# An antibody Fv against the helical face of a putative dehydratase

An asparagine near the end of a helix sat in the middle of this site, with lysines to one side and a patch of alanine, leucine and proline to the other. It belonged to the target, a putative pterin-4-alpha-carbinolamine dehydratase from Deinococci. All structures and binding outcomes here were predicted by computation, and none was measured.

Target sequence: MATKLGEKEIENALKNLPGWQLTQGRIEKTYKFDSYAHGVSFAVRVALLAEKTNHHPDSLEIMWGRVKVAYVTHSAGGVTPLDLEAAAQVDALA

Starting Fv: VH: QVQLQQSGPRLVRPSQTLSLTCAISGDSGSNTLLFWSWIRQSPSRGLEWLGRTFYYGSGRNDYAVSVKSRITVNPDTSRNQFTLQLNSVTPEDTALYYCARTPLIYNAFDIWGQGTLVTVSS VL: QSALTQPASVSGSPGQSITISCTGTSSLIGDNDVLSWYQQHPDKAPKVLLYEVSERPSGVSSRFSGSKSGNTASLTISGLQAEDQADYHCSSLTDSRTFVFGGGTKLTVL

The predicted pose of the binder on its target:
């Protein structure tokens, strides 16, 4: 059972996850790419990782030269260790 | 009960590579994200963190500036262990070397190996 | 020269309280809650006493407490006992995702 983390706990953990920020109750990161196609490729890999692990981004946004990924655990009412693990796994895809 | 057991040579010649291994036992699959570090201790420098790896997940490494050009920390998930390689050693690298675990949530070294005294001399 | 400064030694009598300081910068201490304390007995590996300034892991006596004010963090040991005689180290996570340790403090129980 995933336990909701306190805001201070999240902020301290994010010091180890560069570019991830706590924003409006979820953790978010924007990845930059030299082309739209590379961004789409990355976003597809994030989506496939989510299907494999059965833990999905709250949002996955493909923009011009950027992809934004956000995690939160709705059943826990906030960010949990599962969201931090997902963030680390997504970083490994970039 | 997680335990860290260290192994490796205790005498290394100057200019050679110091290699140490830290074996992890008892890890039952915690939900906590984990970093695995090497730390050394000497009378002149006290405790000195050297570097870390993220054993499961990204494999991302962080290294102390003082050794960044010479250090590699590698996970070996097939053997449930991780290693330190420190190139081009000098007598200044003589120290008691520890491996240690850091859960991401806590950001502290909550489990330490037993220590390995490594002497660098001719 | 460590970026975290601790006194080299402190002493106290059984039953008293003592405080060990760890002073750094705003990035290491003042604006940073990733700060931990370790106890190290002779010929032993360090053992974590506190993390995130003041949090105690399971199994650590409530006689150990932590706080910070400005750029100084403090470890307080109340009800001092003979087995508290050890070296004490503080540590912080830098903005560059590296850890630094203080120089250590030798506590003598008289």
């Amino acid at each position: 059972m995933a336990t909701k983390l306190g805001e201070k706990e999240i902020e301290n953990a994010l010091k180890n996850l560069p570019g991830w920020q706590l924003t409006q109750g979820r953790i978010e990161k924007t990845y930059k790419f030299d082309s739209y196609a590379h961004g789409v490729s990355f976003a597809v890999r994030v989506a496939l990782l989510a299907e494999k692990t059965n833990h999905h981004p709250d949002s996955l946004e493909i923009m011009w030269g950027r992809v934004k990924v956000a995690y939160v655990t709705h059943s826990a009412g906030g960010v949990t260790p599962l969201d931090l693990e997902a963030a680390a796994q997504v970083d490994a895809l970039a | 009960q997680v335990q860290l057991q260290q192994s490796g040579p205790r005498l290394v010649r100057p200019s050679q590579t110091l290699s140490l291994t830290c074996a992890i036992s008892g890890d039952s699959g915690s939900n906590t994200l984990l970093f695995w570090s090497w730390i050394r201790q000497s009378p002149s420098r006290g405790l000195e963190w050297l570097g870390r790896t993220f054993y499961y997940g990204s494999g991302r490494n962080d290294y102390a500036v003082s050794v960044k050009s010479r250090i590699t920390v590698n996970p070996d998930t097939s053997r449930n262990q991780f290693t330190l390689q420190l190139n081009s050693v000098t007598p200044e690298d003589t120290a008691l070397y520890y491996c240690a675990r850091t859960p991401l949530i806590y950001n502290a070294f909550d489990i330490w190996g037993q220590g390995t005294l490594v002497t660098v001399s001719s | 020269q460590s970026a975290l400064t601790q006194p080299a030694s402190v002493s106290g009598s059984p039953g008293q309280s003592i405080t060990i300081s760890c002073t750094g910068t705003s990035s290491l201490i003042g604006d940073n809650d990733v700060l931990s304390w370790y106890q190290q007995h002779p010929d032993k590996a360090p053992k974590v006493l506190l993390y995130e300034v003041s949090e105690r892991p399971s199994g650590v006596s409530s006689r150990f407490s932590g706080s910070k004010s400005g750029n100084t963090a403090s470890l307080t040991i109340s009800g001092l006992q003979a087995e508290d005689q050890a070296d004490y180290h503080c540590s912080s996570l830098t903005d560059s995702r590296t850890f630094v340790f203080g120089g250590g403090t030798k506590l003598t129980v008289l």

Binder residues carry H: for the heavy chain or L: for the light chain, and target residues have no prefix. Numbering runs sequentially along each chain and follows no antibody scheme.

In the starting model, that asparagine, Asn16, formed hydrogen bonds with H:Arg52 and H:Asn107 and lay against H:Phe35. The heavy chain also reached the helix bearing Leu84, Glu85 and Ala88, while the light chain covered Lys8, Asn12 and Lys15. Each trial was built on the best design so far, called the parent.

## The light-chain edge and the centre of the site

Trial 1 put methionine in place of L:Asn32; predicted binding diminished. This CDR-L1 asparagine had formed a hydrogen bond with Lys15, whereas methionine only rested against it. L:Val34 also lost touch with Lys15. A polar partner probably suited the lysine better, and a new hydrogen bond from H:Thr32 to Glu85 did not make up the difference.

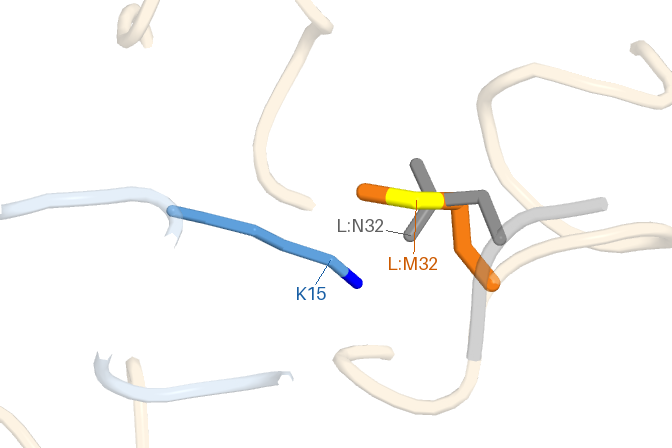
Methionine in place of L:Asn32 beside Lys15, with the old side chain gray, the new one orange and the target blue. Here and below, any dashes link polar atoms that lie close in one sampled model; the text goes by what most predictions agree on, which may be fewer bonds.

Given aspartate in place of H:Leu104 in trial 2, the Fv was expected to bind about as well as the parent, which was retained. The CDR-H3 leucine had touched Ala13, Asn16 and Leu17, and aspartate kept only Ala13. Its neighbour H:Ile105 gained contact with Glu9 and a backbone hydrogen bond to Asn12, which may have offset the loss.

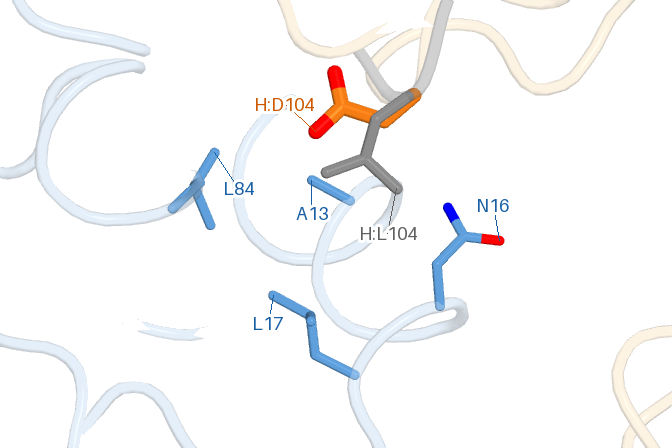
Aspartate in place of H:Leu104, with target Ala13, Asn16, Leu17 and Leu84.

With lysine in place of L:Leu93 in trial 3, computed binding came out far weaker than for the parent. This CDR-L3 leucine had only grazed Lys15 and Asn16. The mutant could not be placed reliably on the target, so repulsion between the new lysine and Lys15 remained a conjecture.

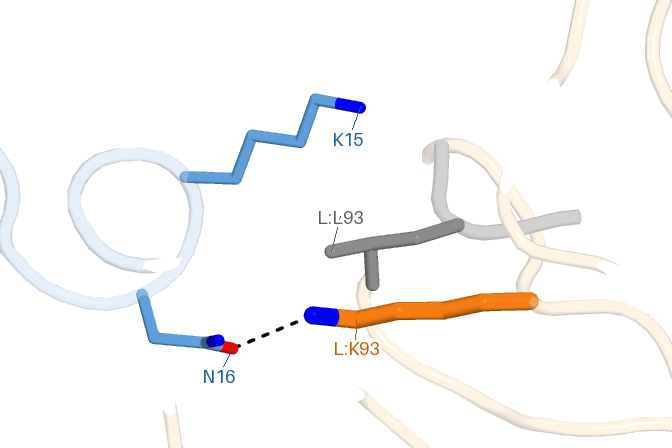
Lysine in place of L:Leu93, with target Lys15 and Asn16.

Trial 4 put leucine in place of L:Asp33 and tyrosine in place of L:Arg97; predicted binding fell sharply. The CDR-L1 aspartate had formed a salt bridge with Lys8, and the CDR-L3 arginine had lain across Lys15, Asn16 and Pro18. No dependable complex emerged, and either mutation, or both, could have been responsible.

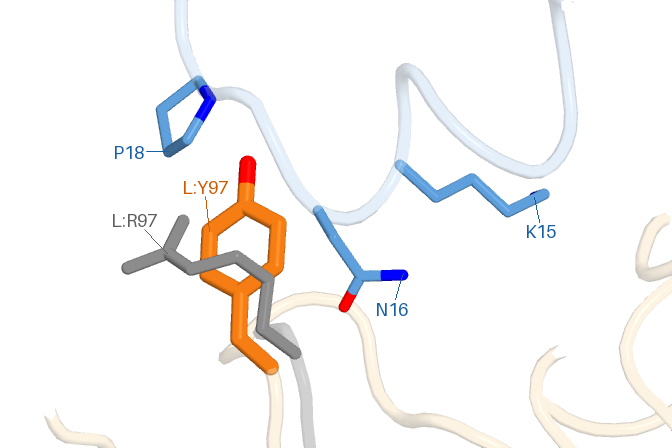
Tyrosine in place of L:Arg97, with target Lys15, Asn16 and Pro18.

Given leucine in place of H:Phe54 and tyrosine in place of H:Leu104 in trial 5, the Fv was expected to bind far worse. One mutation shrank the CDR-H2 side chain against Ala88, and the other enlarged the one against Ala13, Asn16 and Leu17. The mutant's position on the target was too uncertain to show which mattered.

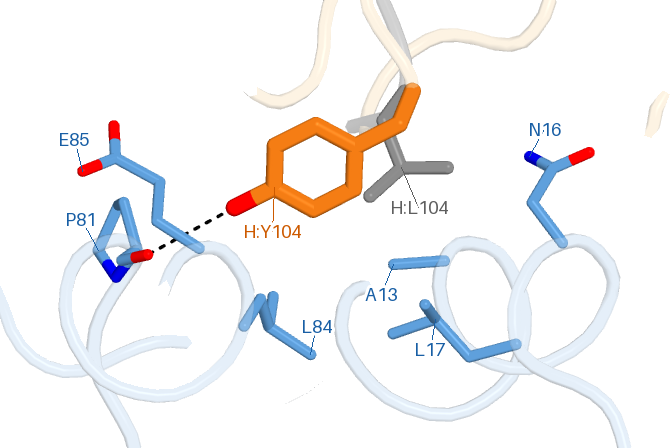
Tyrosine in place of H:Leu104, with target Ala13, Asn16, Leu17, Pro81, Leu84 and Glu85.

With serine in place of H:Tyr106 in trial 6, modelled binding came out stronger, and this variant became the parent. Neither residue made lasting contact with the target, although H:Thr32 gained packing against Glu85. The contacts did not clearly explain the gain; the smaller side chain may have changed how CDR-H3 settled.

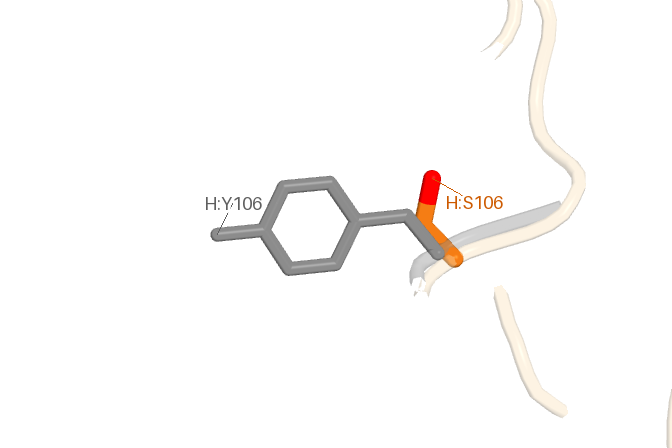
Serine in place of H:Tyr106, with no target residue near enough to draw.

## Polar contacts at Asn16 and Lys8

Trial 7 put serine in place of H:Arg52 and leucine in place of H:Arg60; predicted binding dropped steeply. In the parent's CDR-H2, H:Arg52 had formed a hydrogen bond with Asn16 and H:Arg60 had leaned on Pro18. The mutant yielded no trustworthy bound structure. Serine was probably too short to reach Asn16, but the two mutations were not separated here.

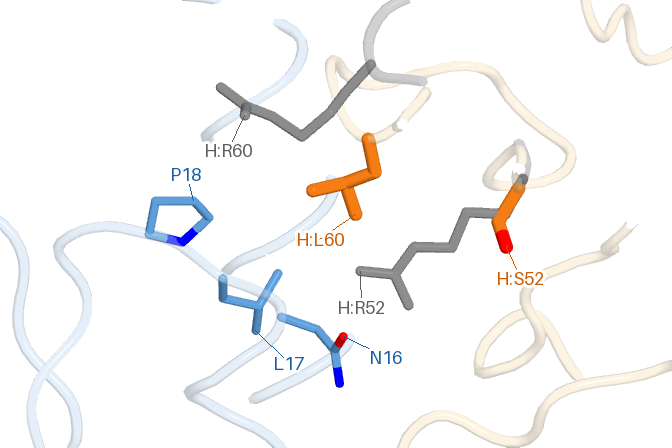
Serine in place of H:Arg52 and leucine in place of H:Arg60, laid onto the earlier design's pose beside target Asn16, Leu17 and Pro18.

Given isoleucine in place of L:Asp33 in trial 8, the Fv was expected to bind much worse. Both side chains lay against Lys8, and this parent's model lacked the salt bridge seen at the start. Even so, losing the negative charge beside a lysine was a plausible cost. L:Val34 also parted from Asn12. New backbone hydrogen bonds from H:Ile105 and H:Ser106 to Asn12 did not compensate, nor did contact between H:Tyr56 and Gln89.

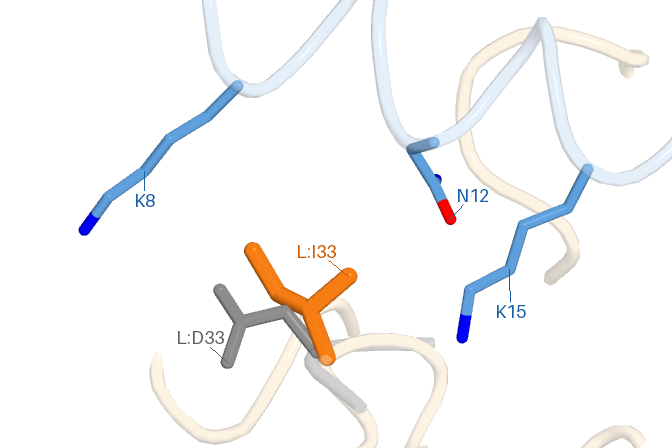
Isoleucine in place of L:Asp33, with target Lys8, Asn12 and Lys15.

## The flanks at Ala88 and Glu9

With tyrosine in place of H:Thr32 in trial 9, computed binding came out far stronger, and the mutation joined H:Ser106 in the parent. The CDR-H1 threonine had touched Glu85 and formed a hydrogen bond with it. Tyrosine reached a turn further along the helix, to Ala88 and Gln89, where the small alanine probably left room for a broad ring. H:Ser30 took over the hydrogen bonding to Glu85, and H:Ile105 gained Pro81 and Leu84 as H:Leu33 left Pro81.

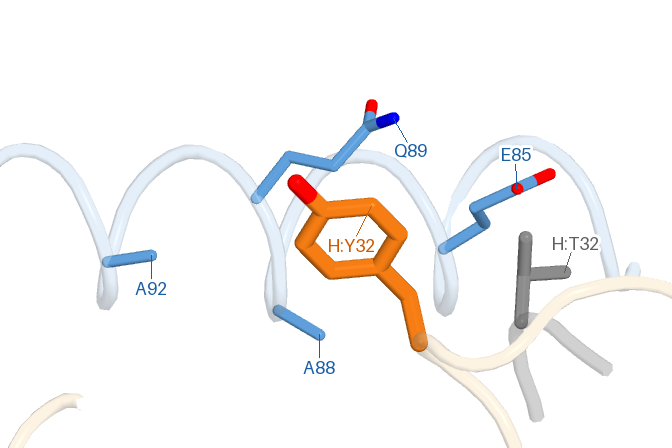
Tyrosine in place of H:Thr32, with target Glu85, Ala88, Gln89 and Ala92.

Trial 10 put leucine in place of L:Glu52; predicted binding weakened. The CDR-L2 glutamate had sat near the like charge of Glu9, while leucine rested on Asn12. Relief of that repulsion should have helped, so these contacts did not explain the result. The glutamate's hydrogen bond to Asn12 in the starting model hinted that this spot suited a polar group.

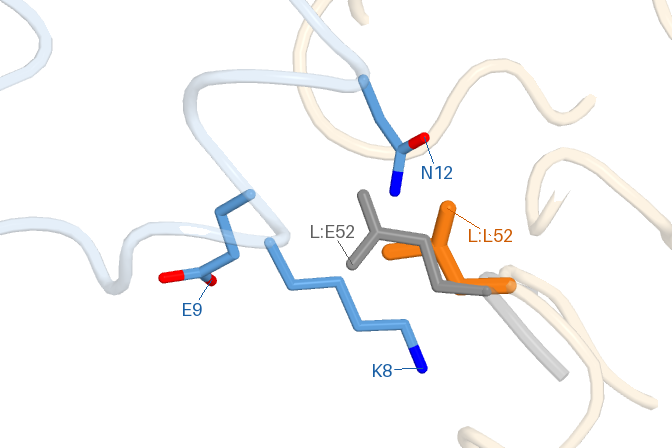
Leucine in place of L:Glu52, with target Lys8, Glu9 and Asn12.

## The surface spanning the two helices

Given tyrosine in place of H:Leu104 and asparagine in place of L:Asp33 in trial 11, the Fv was expected to bind worse. Tyrosine kept the contacts with Ala13, Asn16 and Leu17 and added a backbone hydrogen bond to Asn16, while H:Ile105 exchanged Pro81 for Glu9. Asparagine still touched Lys8 but lost the salt bridge. A cost from the missing charge would agree with trial 8, though the tyrosine could also have contributed.

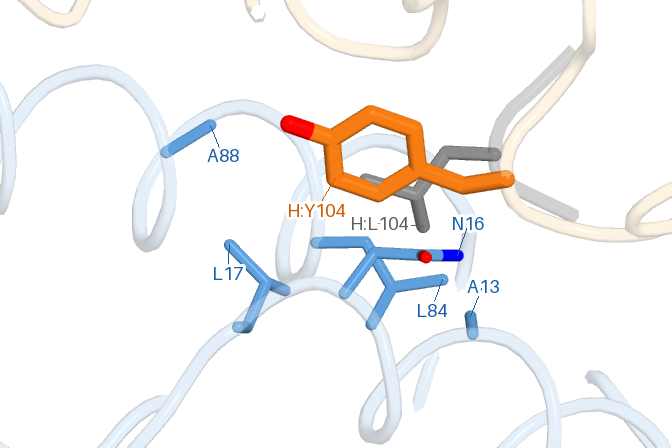
Tyrosine in place of H:Leu104, with target Ala13, Asn16, Leu17, Leu84 and Ala88.

With methionine in place of H:Arg52 in trial 12, modelled binding came out far weaker. Methionine had no side-chain donor to replace the arginine's hydrogen bond and hardly reached Asn16. H:Ser30 also lost its bond to Glu85, and H:Ile105 came away from Pro81 and Leu84. This suggested that the arginine helped position the wider heavy-chain surface.

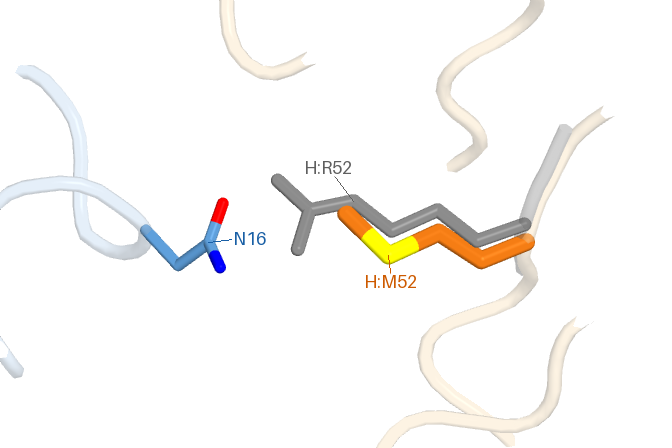
Methionine in place of H:Arg52, with target Asn16.

Trial 13 put phenylalanine in place of H:Ile105; predicted binding was greatly diminished. The ring kept the isoleucine's contacts with Pro81 and Leu84 and added Leu5 and Ala13, so lost packing was not the explanation. The larger, rigid side chain may have fitted this hydrophobic patch only with strain.

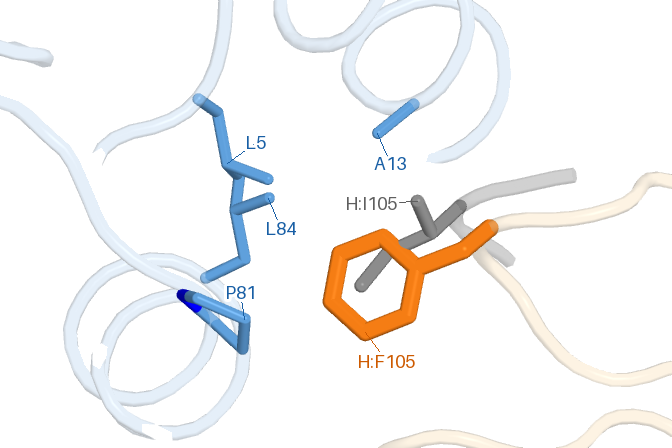
Phenylalanine in place of H:Ile105, with target Leu5, Ala13, Pro81 and Leu84.

Given glutamine in place of H:Leu104 in trial 14, the Fv was expected to bind far worse. Glutamine held Ala13 and Asn16 but lost Leu17. Aspartate had also lost Leu17 without penalty in trial 2, so polarity alone was an insufficient reason. This time, however, H:Ser30 let go of Glu85, and H:Ile105 of Pro81 and Leu84. The leucine may have mattered more in the arrangement that arrived with H:Tyr32.

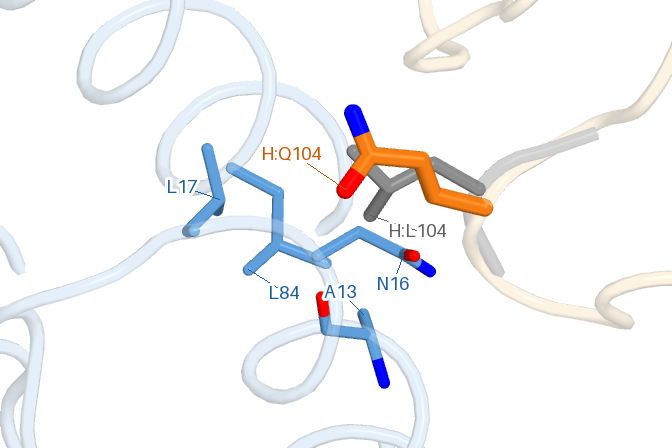
Glutamine in place of H:Leu104, with target Ala13, Asn16, Leu17 and Leu84.

With isoleucine in place of H:Gly29 and glycine in place of H:Ser58 in trial 15, computed binding came out stronger, and both mutations were kept. The CDR-H1 position had no stable target contact before or after, and the CDR-H2 glycine gave up the serine's faint touch on Ala92. Nearby, H:Tyr56 gained a hydrogen bond to the Asn16 backbone and settled against Leu17 and Ala88, while H:Ser30 lost its bond to Glu85. A change in loop shape seemed likely, but neither mutation could be credited alone.

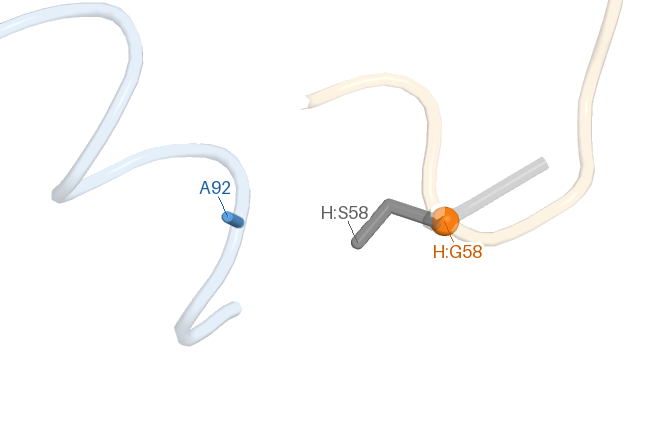
Glycine in place of H:Ser58, with target Ala92.

## The whole interface

The best design was the trial 15 variant, carrying H:Ile29, H:Tyr32, H:Gly58 and H:Ser106 with an unchanged light chain. It was predicted to bind far better than the start, and its interface was modelled with confidence.

Final Fv: VH: QVQLQQSGPRLVRPSQTLSLTCAISGDSISNYLLFWSWIRQSPSRGLEWLGRTFYYGGGRNDYAVSVKSRITVNPDTSRNQFTLQLNSVTPEDTALYYCARTPLISNAFDIWGQGTLVTVSS VL: QSALTQPASVSGSPGQSITISCTGTSSLIGDNDVLSWYQQHPDKAPKVLLYEVSERPSGVSSRFSGSKSGNTASLTISGLQAEDQADYHCSSLTDSRTFVFGGGTKLTVL

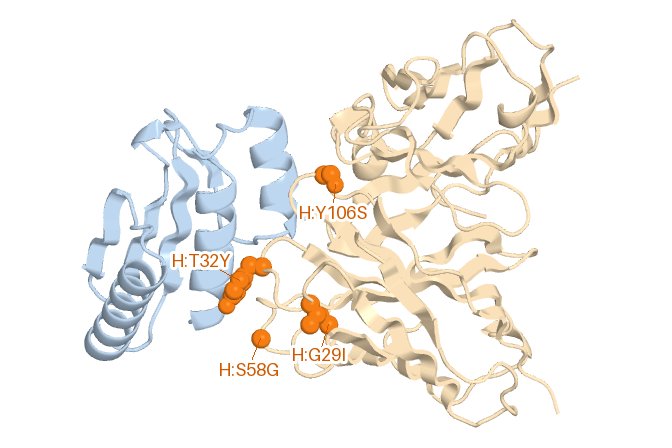
The whole final complex, with the target pale blue, the binder pale orange and the side chains that differ from the start as orange spheres.

The predictions favored a binder that met Asn16 with hydrogen-bonding side chains. The evidence was clearest for H:Arg52, while H:Asn107, H:Tyr56 and the packing ring of H:Phe35 surrounded the same residue but were never mutated. On the neighbouring surface, the models favored an aromatic H:Tyr32 over Ala88 and Gln89, with aliphatic H:Leu104 and H:Ile105 across Ala13, Leu17, Pro81 and Leu84. Along the light-chain edge they preferred an acidic L:Asp33 beside Lys8 and the polar L:Asn32 and L:Glu52. Away from direct contact, they favored a small H:Ser106 and the pairing of H:Ile29 with H:Gly58.

The predictions argued against hydrophobic replacements for the polar partners of Lys8, Lys15 and Asn16, against lysine in place of L:Leu93 near Lys15, and against glutamine in place of H:Leu104. They also favored keeping H:Ile105 compact, since an aromatic ring there touched more of the target yet was expected to bind far worse.